# Fitting a nanobody to a charged and aromatic patch on a plant dioxygenase domain

A surface that mixes phenylalanine rings with charged side chains poses two problems at once. A binder has to cover the rings with nonpolar groups, yet leave the neighboring charges either solvated or paired. This was the situation for a 113-residue nanobody aimed at a non-haem dioxygenase N-terminal domain-containing protein from Pentapetalae. All structures and binding effects here were computed, not measured, and may be mistaken.

Target sequence: MPMLALPSLQPPPSMDHQTEQKPLVFDASVLRYESNVPAQFIWPEDEKPCAEPPPPLLVHPIDLGAVLSGDPLAISNATRLVNDACQKHGFFLVVNHGVNSQLIKEAHKNIDFFFGMPLSEKQRAQRKPGDHCGYASSFTGRFSSKLPWKETLSFRYCSDHQSSNIVENYFVNVMGEEFRQFGRLYQDYCEAMSTLSLGIMELLG

Starting nanobody: EVQLVESGGGVVQPGGSLRLSCVASRIDYDLNLAAWYRQTPGNQRDWLATIIGEDSTDYADSVKGRFTVSRDNAKNTVYLQMNSLRPEDTALYYCRDLINSYWGQGTLVTVSS

Co-folded model of the target and the binder:
Amino acid sequence: MPMLALPSLQPPPSMDHQTEQKPLVFDASVLRYESNVPAQFIWPEDEKPCAEPPPPLLVHPIDLGAVLSGDPLAISNATRLVNDACQKHGFFLVVNHGVNSQLIKEAHKNIDFFFGMPLSEKQRAQRKPGDHCGYASSFTGRFSSKLPWKETLSFRYCSDHQSSNIVENYFVNVMGEEFRQFGRLYQDYCEAMSTLSLGIMELLG
Amino acid sequence: EVQLVESGGGVVQPGGSLRLSCVASRIDYDLNLAAWYRQTPGNQRDWLATIIGEDSTDYADSVKGRFTVSRDNAKNTVYLQMNSLRPEDTALYYCRDLINSYWGQGTLVTVSS
């Protein structure tokens, strides 16, 4: 069962004023297979290490099997673990969550396709100055041939009933009509993640 | 280094049907995210249809209901089934790999009485 990373649902401190739920910014780069496989689960048995590997980010997934069946002890334990993870990292990882596995598989597969596109195609979604969303590539600029190239893609999602299709429309707007179904995939993924995350928070209290 | 090869074009009467095929020049190339376009002389290529994977499809309004894009995973081949063809469907038809932006050479479809 694939792991899912769920964002924290705790409101920001400014939630005291009467505002509609604002769009979230989803970082789709977390869906890349390379970024979702901790380094300690991948090693080349035939390759001699040249330098010590960086410490892996160790985040323990929370098993939702008994939580979703209503076990009170599992609910109590998961509540503590979710709260701890949200405070430490701003997100938590879950397994046995019941989200459609094909949707998860397609979301991972297709984000890898996006990042494998030629740069000129990815730049159709280029982040504009002053915007938090879009495609961006990180380049340190010191010794360009020696430093890792990092790429990100982020876009707004809102679970508000009046903002349906915001992700689908984003991809049509920046990549063209031929990408409507690509955008629909990530709209459905974001909806599934939001529904699961809110349901977990209601169940855990 | 990868070329897409379209086939199945030809001359057909109005109301007729044709099925176009698209394969990659390398048999092991995965054509997972593909689209069809067409072009008339002096104009830009017009998007017609997109397929992701096996059955996630979308169509331009001008062809919706008449054209169907599909995939045969066993043959790694993308198809465009064109029904109820009209003279205005006369064009060069191109397959495009959206992942790497590879294009085919085009296959000519002529609809004339």

Numbering runs sequentially along each chain, without an antibody scheme. On the target, the site included helical residues Lys109, Asn110, Phe113, Gly116, Glu121 and Arg180 to Phe182, plus loop residues Met117, Pro118 and Glu177 to Phe179.

The nanobody's CDR1 and CDR3 approached Phe113, while CDR2 lay along Glu178 to Phe182. From its framework, Tyr37 hydrogen-bonded to target Glu178, and Trp47 rested against Glu177 and Glu178. Each step mutated the parent, meaning the best nanobody up to that point.

## Step 1: p.Asn32Asp + p.Thr50His + p.Asp58Gln

This triple mutant was a much poorer predicted binder. In the parent, CDR1 Asn32 hydrogen-bonded to target Lys109 and touched Phe113. In CDR2, Thr50 hydrogen-bonded to the target's Glu178 backbone, and Asp58 formed a salt bridge with Arg180. The variant could not be placed reliably, so its contacts were unknown. A bulkier ring at 50 or the lost charge at 58 might have hurt, but the effects were inseparable.

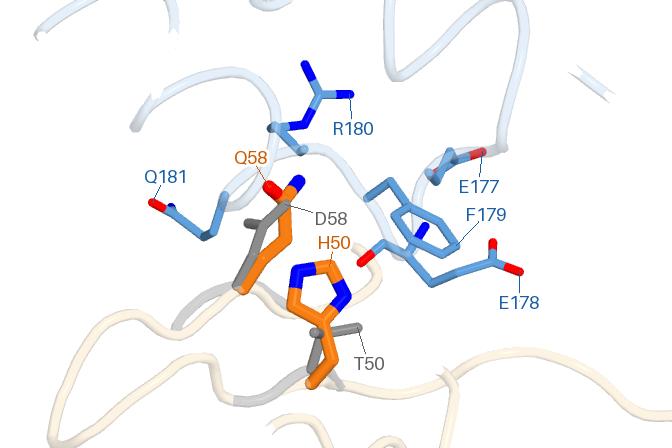
p.Asp58Gln and p.Thr50His overlaid on the parent's pose near target Glu177 to Gln181, with old side chains gray, new ones orange and target residues blue. These views use one predicted model apiece and draw its polar contacts as dashes; a bond that most other predictions lack is treated as absent in the text.

## Step 2: p.Arg96Lys + p.Leu98Gly + p.Ser101Thr

Predicted affinity was far lower with these CDR3 mutations, and no dependable complex emerged. Arg96 had formed salt bridges with target Glu121 and Glu178, though it sat near the like-charged Arg124. Leu98 had leaned on Glu178 and Phe179, and Ser101 on Glu121. Glycine removes a side chain and loosens the backbone, making it a plausible but unproven cause.

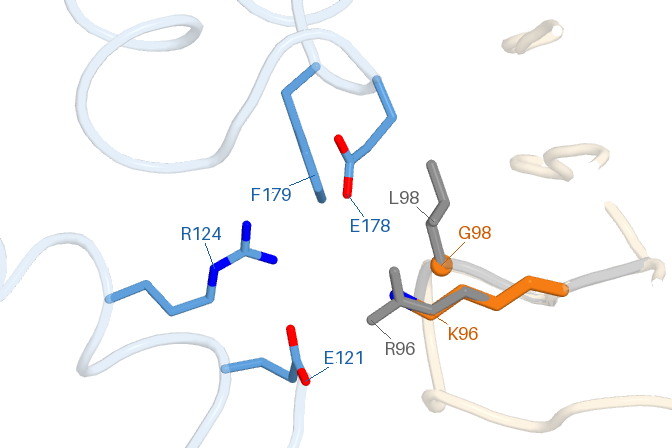
p.Arg96Lys and p.Leu98Gly superimposed on the parent's pose, with target Glu121, Arg124, Glu178 and Phe179.

## Step 3: p.Ser56Leu + p.Ile99Leu

The two leucines were predicted to be strongly deleterious. CDR2 Ser56 had hydrogen-bonded to target Gln181, and CDR3 Ile99 had lain against Phe113. Leucine cannot supply serine's hydroxyl, and it branches farther from the backbone than isoleucine. With the binding geometry unresolved, either change could have been responsible.

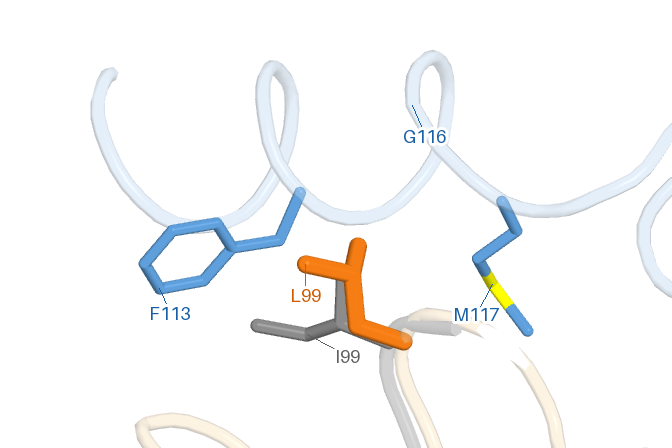
p.Ile99Leu beside target Phe113, Gly116 and Met117.

## Step 4: p.Asp58Val + p.Leu98Ile

This pair was expected to give a much weaker binder, and its position on the target was uncertain. Valine removed the nanobody carboxylate that had paired with target Arg180. Isoleucine kept position 98 nonpolar but altered the shape that had met Glu178 and Phe179. Neither effect was isolated.

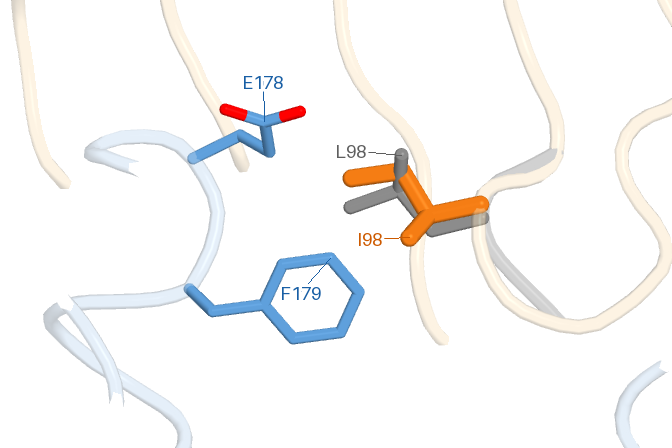
p.Leu98Ile laid over the parent's pose near target Glu178 and Phe179.

## Step 5: p.Asp58Pro

Proline alone lowered predicted affinity sharply and left no credible docked structure. Asp58 had contacted target Arg180 and Gln181, pairing its charge with the arginine. Proline lacks that charge and restricts the backbone, so it may also have disturbed the hydrogen bond between the adjacent nanobody Thr57 backbone and Gln181.

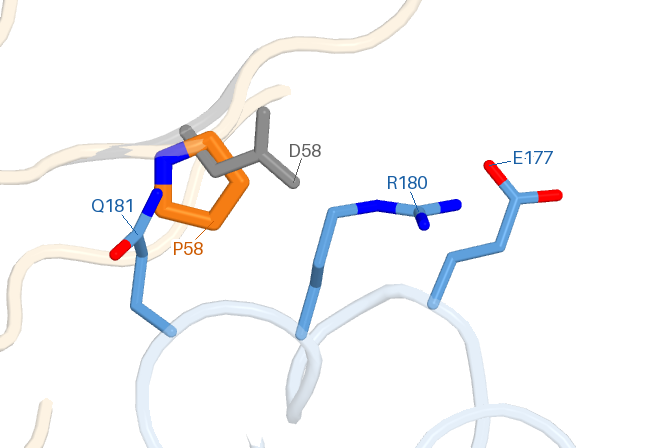
p.Asp58Pro on the parent's pose, with target Glu177, Arg180 and Gln181.

## Step 6: p.Leu33Phe + p.Asn100Asp

The double mutant was predicted to bind far more weakly. Both original residues made only glancing contact, CDR1 Leu33 with target Phe179 and Phe182, and CDR3 Asn100 with Gly116 and Pro118. No trustworthy placement was found, and those faint contacts did not explain the loss. A rigid ring or an added negative charge may have fitted badly.

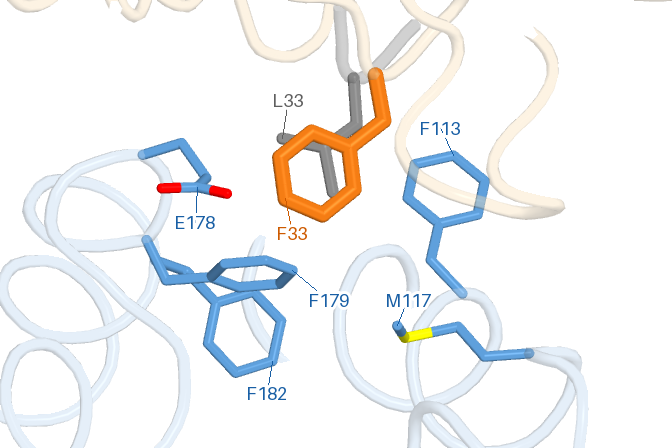
p.Leu33Phe among target Phe113, Met117, Glu178, Phe179 and Phe182.

## Step 7: p.Leu33Val + p.Thr50Tyr + p.Arg96Lys

These three mutations made a much poorer predicted binder, with no well-defined complex. Valine shortened a side chain that had scarcely reached the target's phenylalanines. Tyrosine put a large ring where Thr50 had bonded to the target's Glu178 backbone, while lysine kept the charge at 96. Crowding at 50 would fit both this result and step 1, though neither tested it alone.

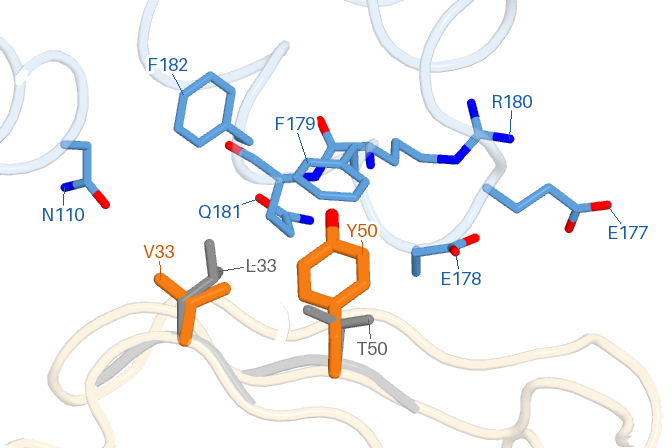
p.Thr50Tyr and p.Leu33Val overlaid on the parent's pose near target Asn110 and Glu177 to Phe182.

## Step 8: p.Ile52Trp

Tryptophan at this CDR2 position was predicted to be highly deleterious. Ile52 had nestled against target Gln181 and Phe182, whereas the mutant had no reliable binding geometry. An indole offers more nonpolar surface, but here it was probably too large for the space beside the target helix.

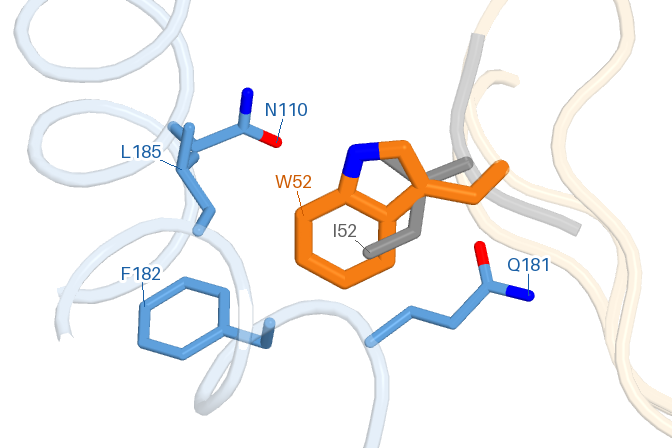
p.Ile52Trp with target Asn110, Gln181, Phe182 and Leu185.

## Step 9: p.Leu33Trp + p.Ser101Tyr

With both aromatics, the nanobody was expected to be a far weaker binder. Leu33 had only brushed target Phe179 and Phe182, and the small Ser101 already touched Glu121. Either ring could have been too bulky, but the new contacts could not be determined. The starting nanobody remained the parent.

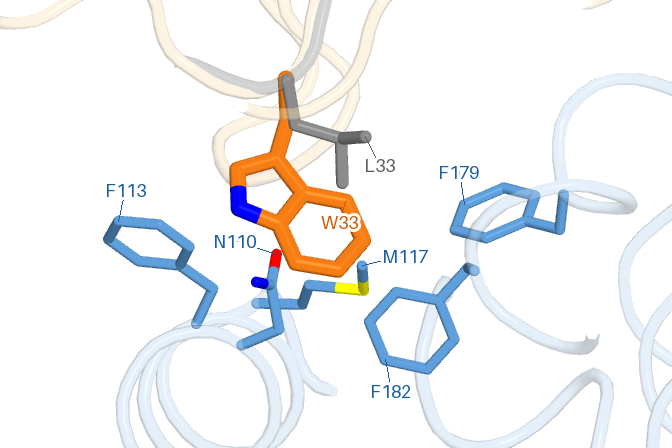
p.Leu33Trp superimposed on the parent's pose near target Asn110, Phe113, Met117, Phe179 and Phe182.

## Step 10: p.Asp30Ser + p.Leu33Met

This CDR1 pair gave a better predicted binder and became the parent. Asp30 had grazed target Phe113, and Ser30 made no persistent contact. Met33, however, settled against Phe113, Phe179 and Phe182, where leucine had hardly reached the last two. Methionine is long, unbranched and flexible, so it may have threaded between the rings better than a shorter or stiffer residue. Removing the charge at 30 could also have contributed.

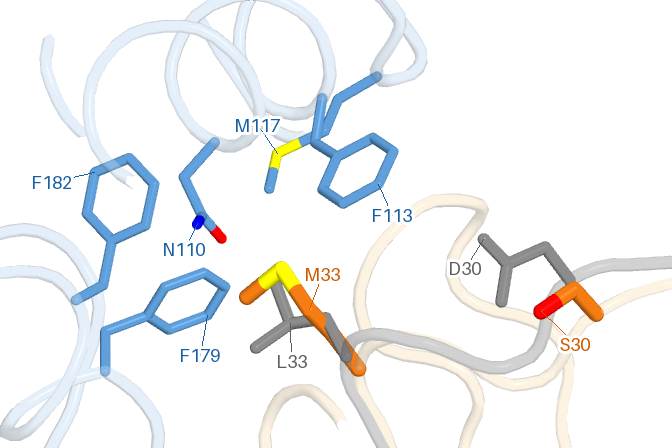
p.Leu33Met and p.Asp30Ser with target Asn110, Phe113, Met117, Phe179 and Phe182.

## Step 11: p.Asp58Glu

Predicted affinity was much lower with glutamate, and the complex could not be modelled with confidence. Asp58 had paired with target Arg180 and touched Gln181. Since glutamate keeps the charge and adds just one methylene, this position appeared to need the right reach as well. That reading also fitted the losses with proline and the variants containing glutamine or valine.

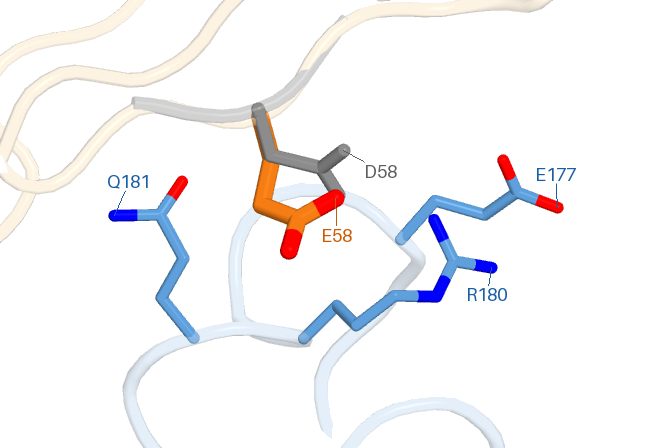
p.Asp58Glu laid over the parent's pose beside target Glu177, Arg180 and Gln181.

## Step 12: p.Asn100Lys

The lysine mutant was predicted to bind more tightly and was carried forward. Asn100 had only skimmed target Gly116 and Pro118, but Lys100 hydrogen-bonded to the Gly116 backbone. Nanobody Thr50 also regained its close contact with Glu178. Lysine's long side chain can bring a donor to an exposed backbone carbonyl, which likely helped here. Aspartate, tried in step 6, offers no such side-chain donor.

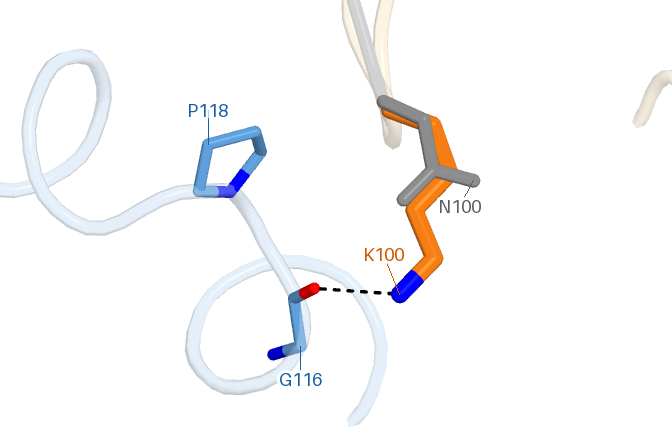
p.Asn100Lys next to target Gly116 and Pro118.

## Step 13: p.Ile99Leu

On its own, this isomer swap was predicted to be strongly deleterious. Leu99 still touched target Phe113, as isoleucine had, but contacts shifted in CDR2. Thr50 lost its packing against Glu178, and the backbone hydrogen bond to target Gln181 passed from Thr57 to Ser56. Moving the branch point may have changed how the whole nanobody sat, since the local contact alone did not explain the loss.

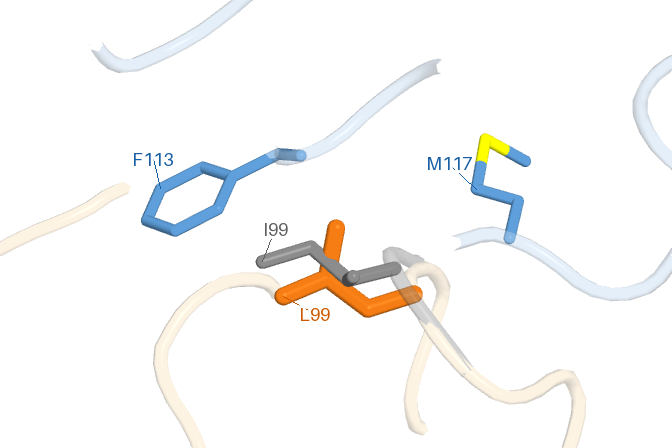
p.Ile99Leu alongside target Phe113 and Met117.

## Step 14: p.Ile52Val + p.Ser56Asn

These CDR2 mutations produced a much poorer predicted binder. Val52 kept the contact with target Gln181 but no longer reached Phe182. Asn56 rested against Gln181 without serine's hydrogen bond, and Thr50 lost its packing against Glu178. Leaving Phe182 less covered was a plausible cost, although valine was not tested alone.

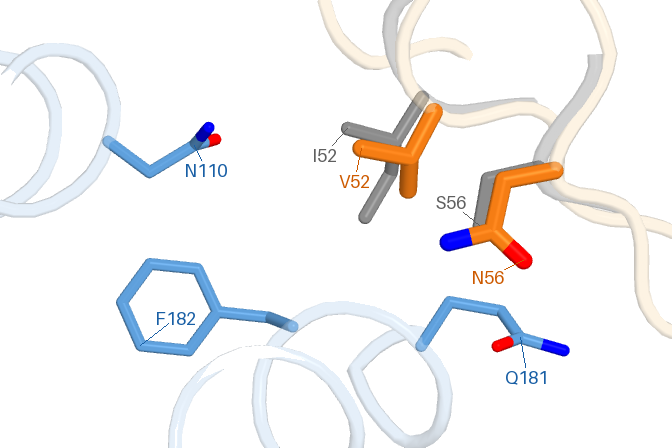
p.Ile52Val and p.Ser56Asn near target Asn110, Gln181 and Phe182.

## Step 15: p.Ile52Leu + p.Ser56Ala + p.Arg96Lys

The triple mutant was expected to be a stronger binder and replaced the parent. Leu52 retained contact with both target Gln181 and Phe182, while Ala56 traded the Gln181 hydrogen bond for simple packing. Lys96 had no lasting target contact, giving up arginine's salt bridges to Glu121 and Glu178 along with its proximity to Arg124. Elsewhere, nanobody Asn32 gained a hydrogen bond to Asn110, and Leu98 lost contact with Phe179.

Relief of repulsion or a better CDR2 fit might have offset the lost bonds, but no single mutation could be credited. The result did suggest that lysine at 96 was not enough to explain steps 2 and 7.

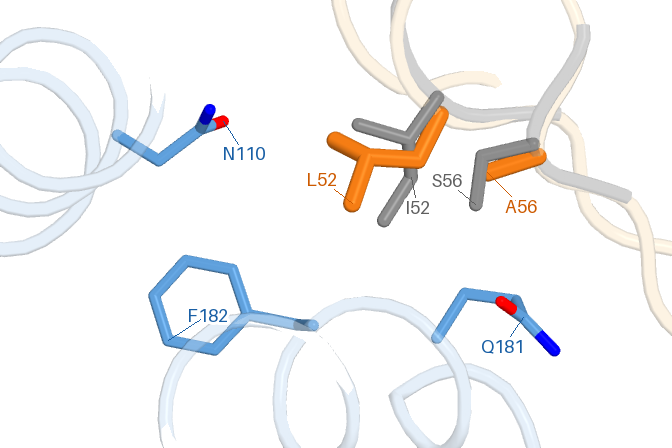
p.Ile52Leu and p.Ser56Ala with target Asn110, Gln181 and Phe182.

## Step 16: p.Met33Leu + p.Ile99Leu

This variant was predicted to bind more weakly and was not kept. Leu33 touched target Phe179 and Phe182, as Met33 did in this parent, while Leu99 extended from Phe113 to Met117 and Phe182. Nanobody Leu98 recovered Phe179, and Leu52 shifted from Phe182 to Leu185. The broader contacts did not account for the decline, though it agreed with the other leucine substitutions at 99.

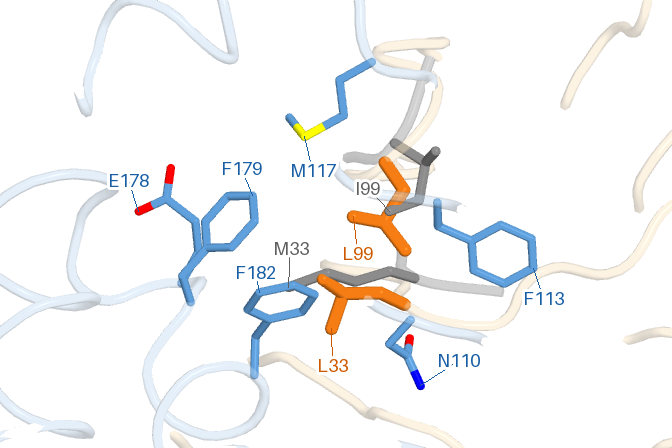
p.Ile99Leu and p.Met33Leu among target Asn110, Phe113, Met117, Glu178, Phe179 and Phe182.

## The resulting nanobody

The best design came from step 15 and carried p.Asp30Ser + p.Leu33Met + p.Ile52Leu + p.Ser56Ala + p.Arg96Lys + p.Asn100Lys. It was a far better predicted binder than the start, with a confidently modelled interface.

Final sequence: EVQLVESGGGVVQPGGSLRLSCVASRIDYSLNMAAWYRQTPGNQRDWLATILGEDATDYADSVKGRFTVSRDNAKNTVYLQMNSLRPEDTALYYCKDLIKSYWGQGTLVTVSS

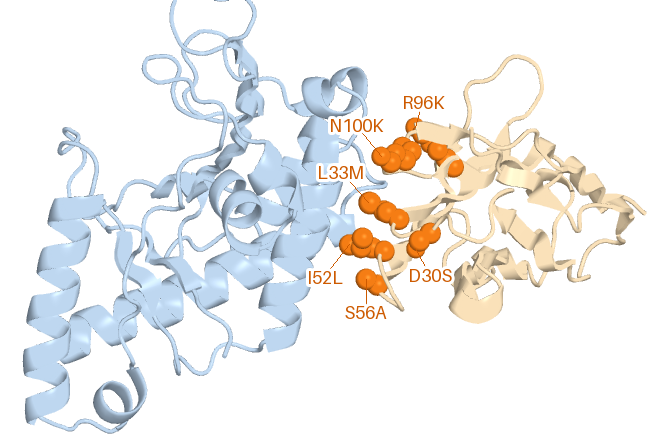
The whole final complex, with the target pale blue, the nanobody pale orange and side chains that differ from the start as orange spheres.

## What this target wanted from a binder

The predictions favored medium-sized, nonaromatic side chains against the target's phenylalanines: Met33 at Phe179 and Phe182, Leu52 at Gln181 and Phe182, and Ile99 at Phe113.

Around that core, they favored Asp58 paired with target Arg180, and Tyr37, Trp47, Thr50 and Leu98 gathered around Glu178. Asn32, the Thr57 backbone and Ser101 supplied hydrogen bonds to Asn110, Gln181 and Glu121, respectively. Lysine was preferred at 100, although its Gly116 bond was not evident in the final complex. The Arg96 salt bridges and Ser56 hydroxyl appeared dispensable in the combination tested.

The clearest things to avoid were replacing Asp58, even with glutamate, and introducing tryptophan at 52 or leucine at 99. Rings at 33, 50 and 101 also accompanied large predicted losses, but only alongside other mutations. Overall, the predictions favored precise side-chain length and branching over added bulk.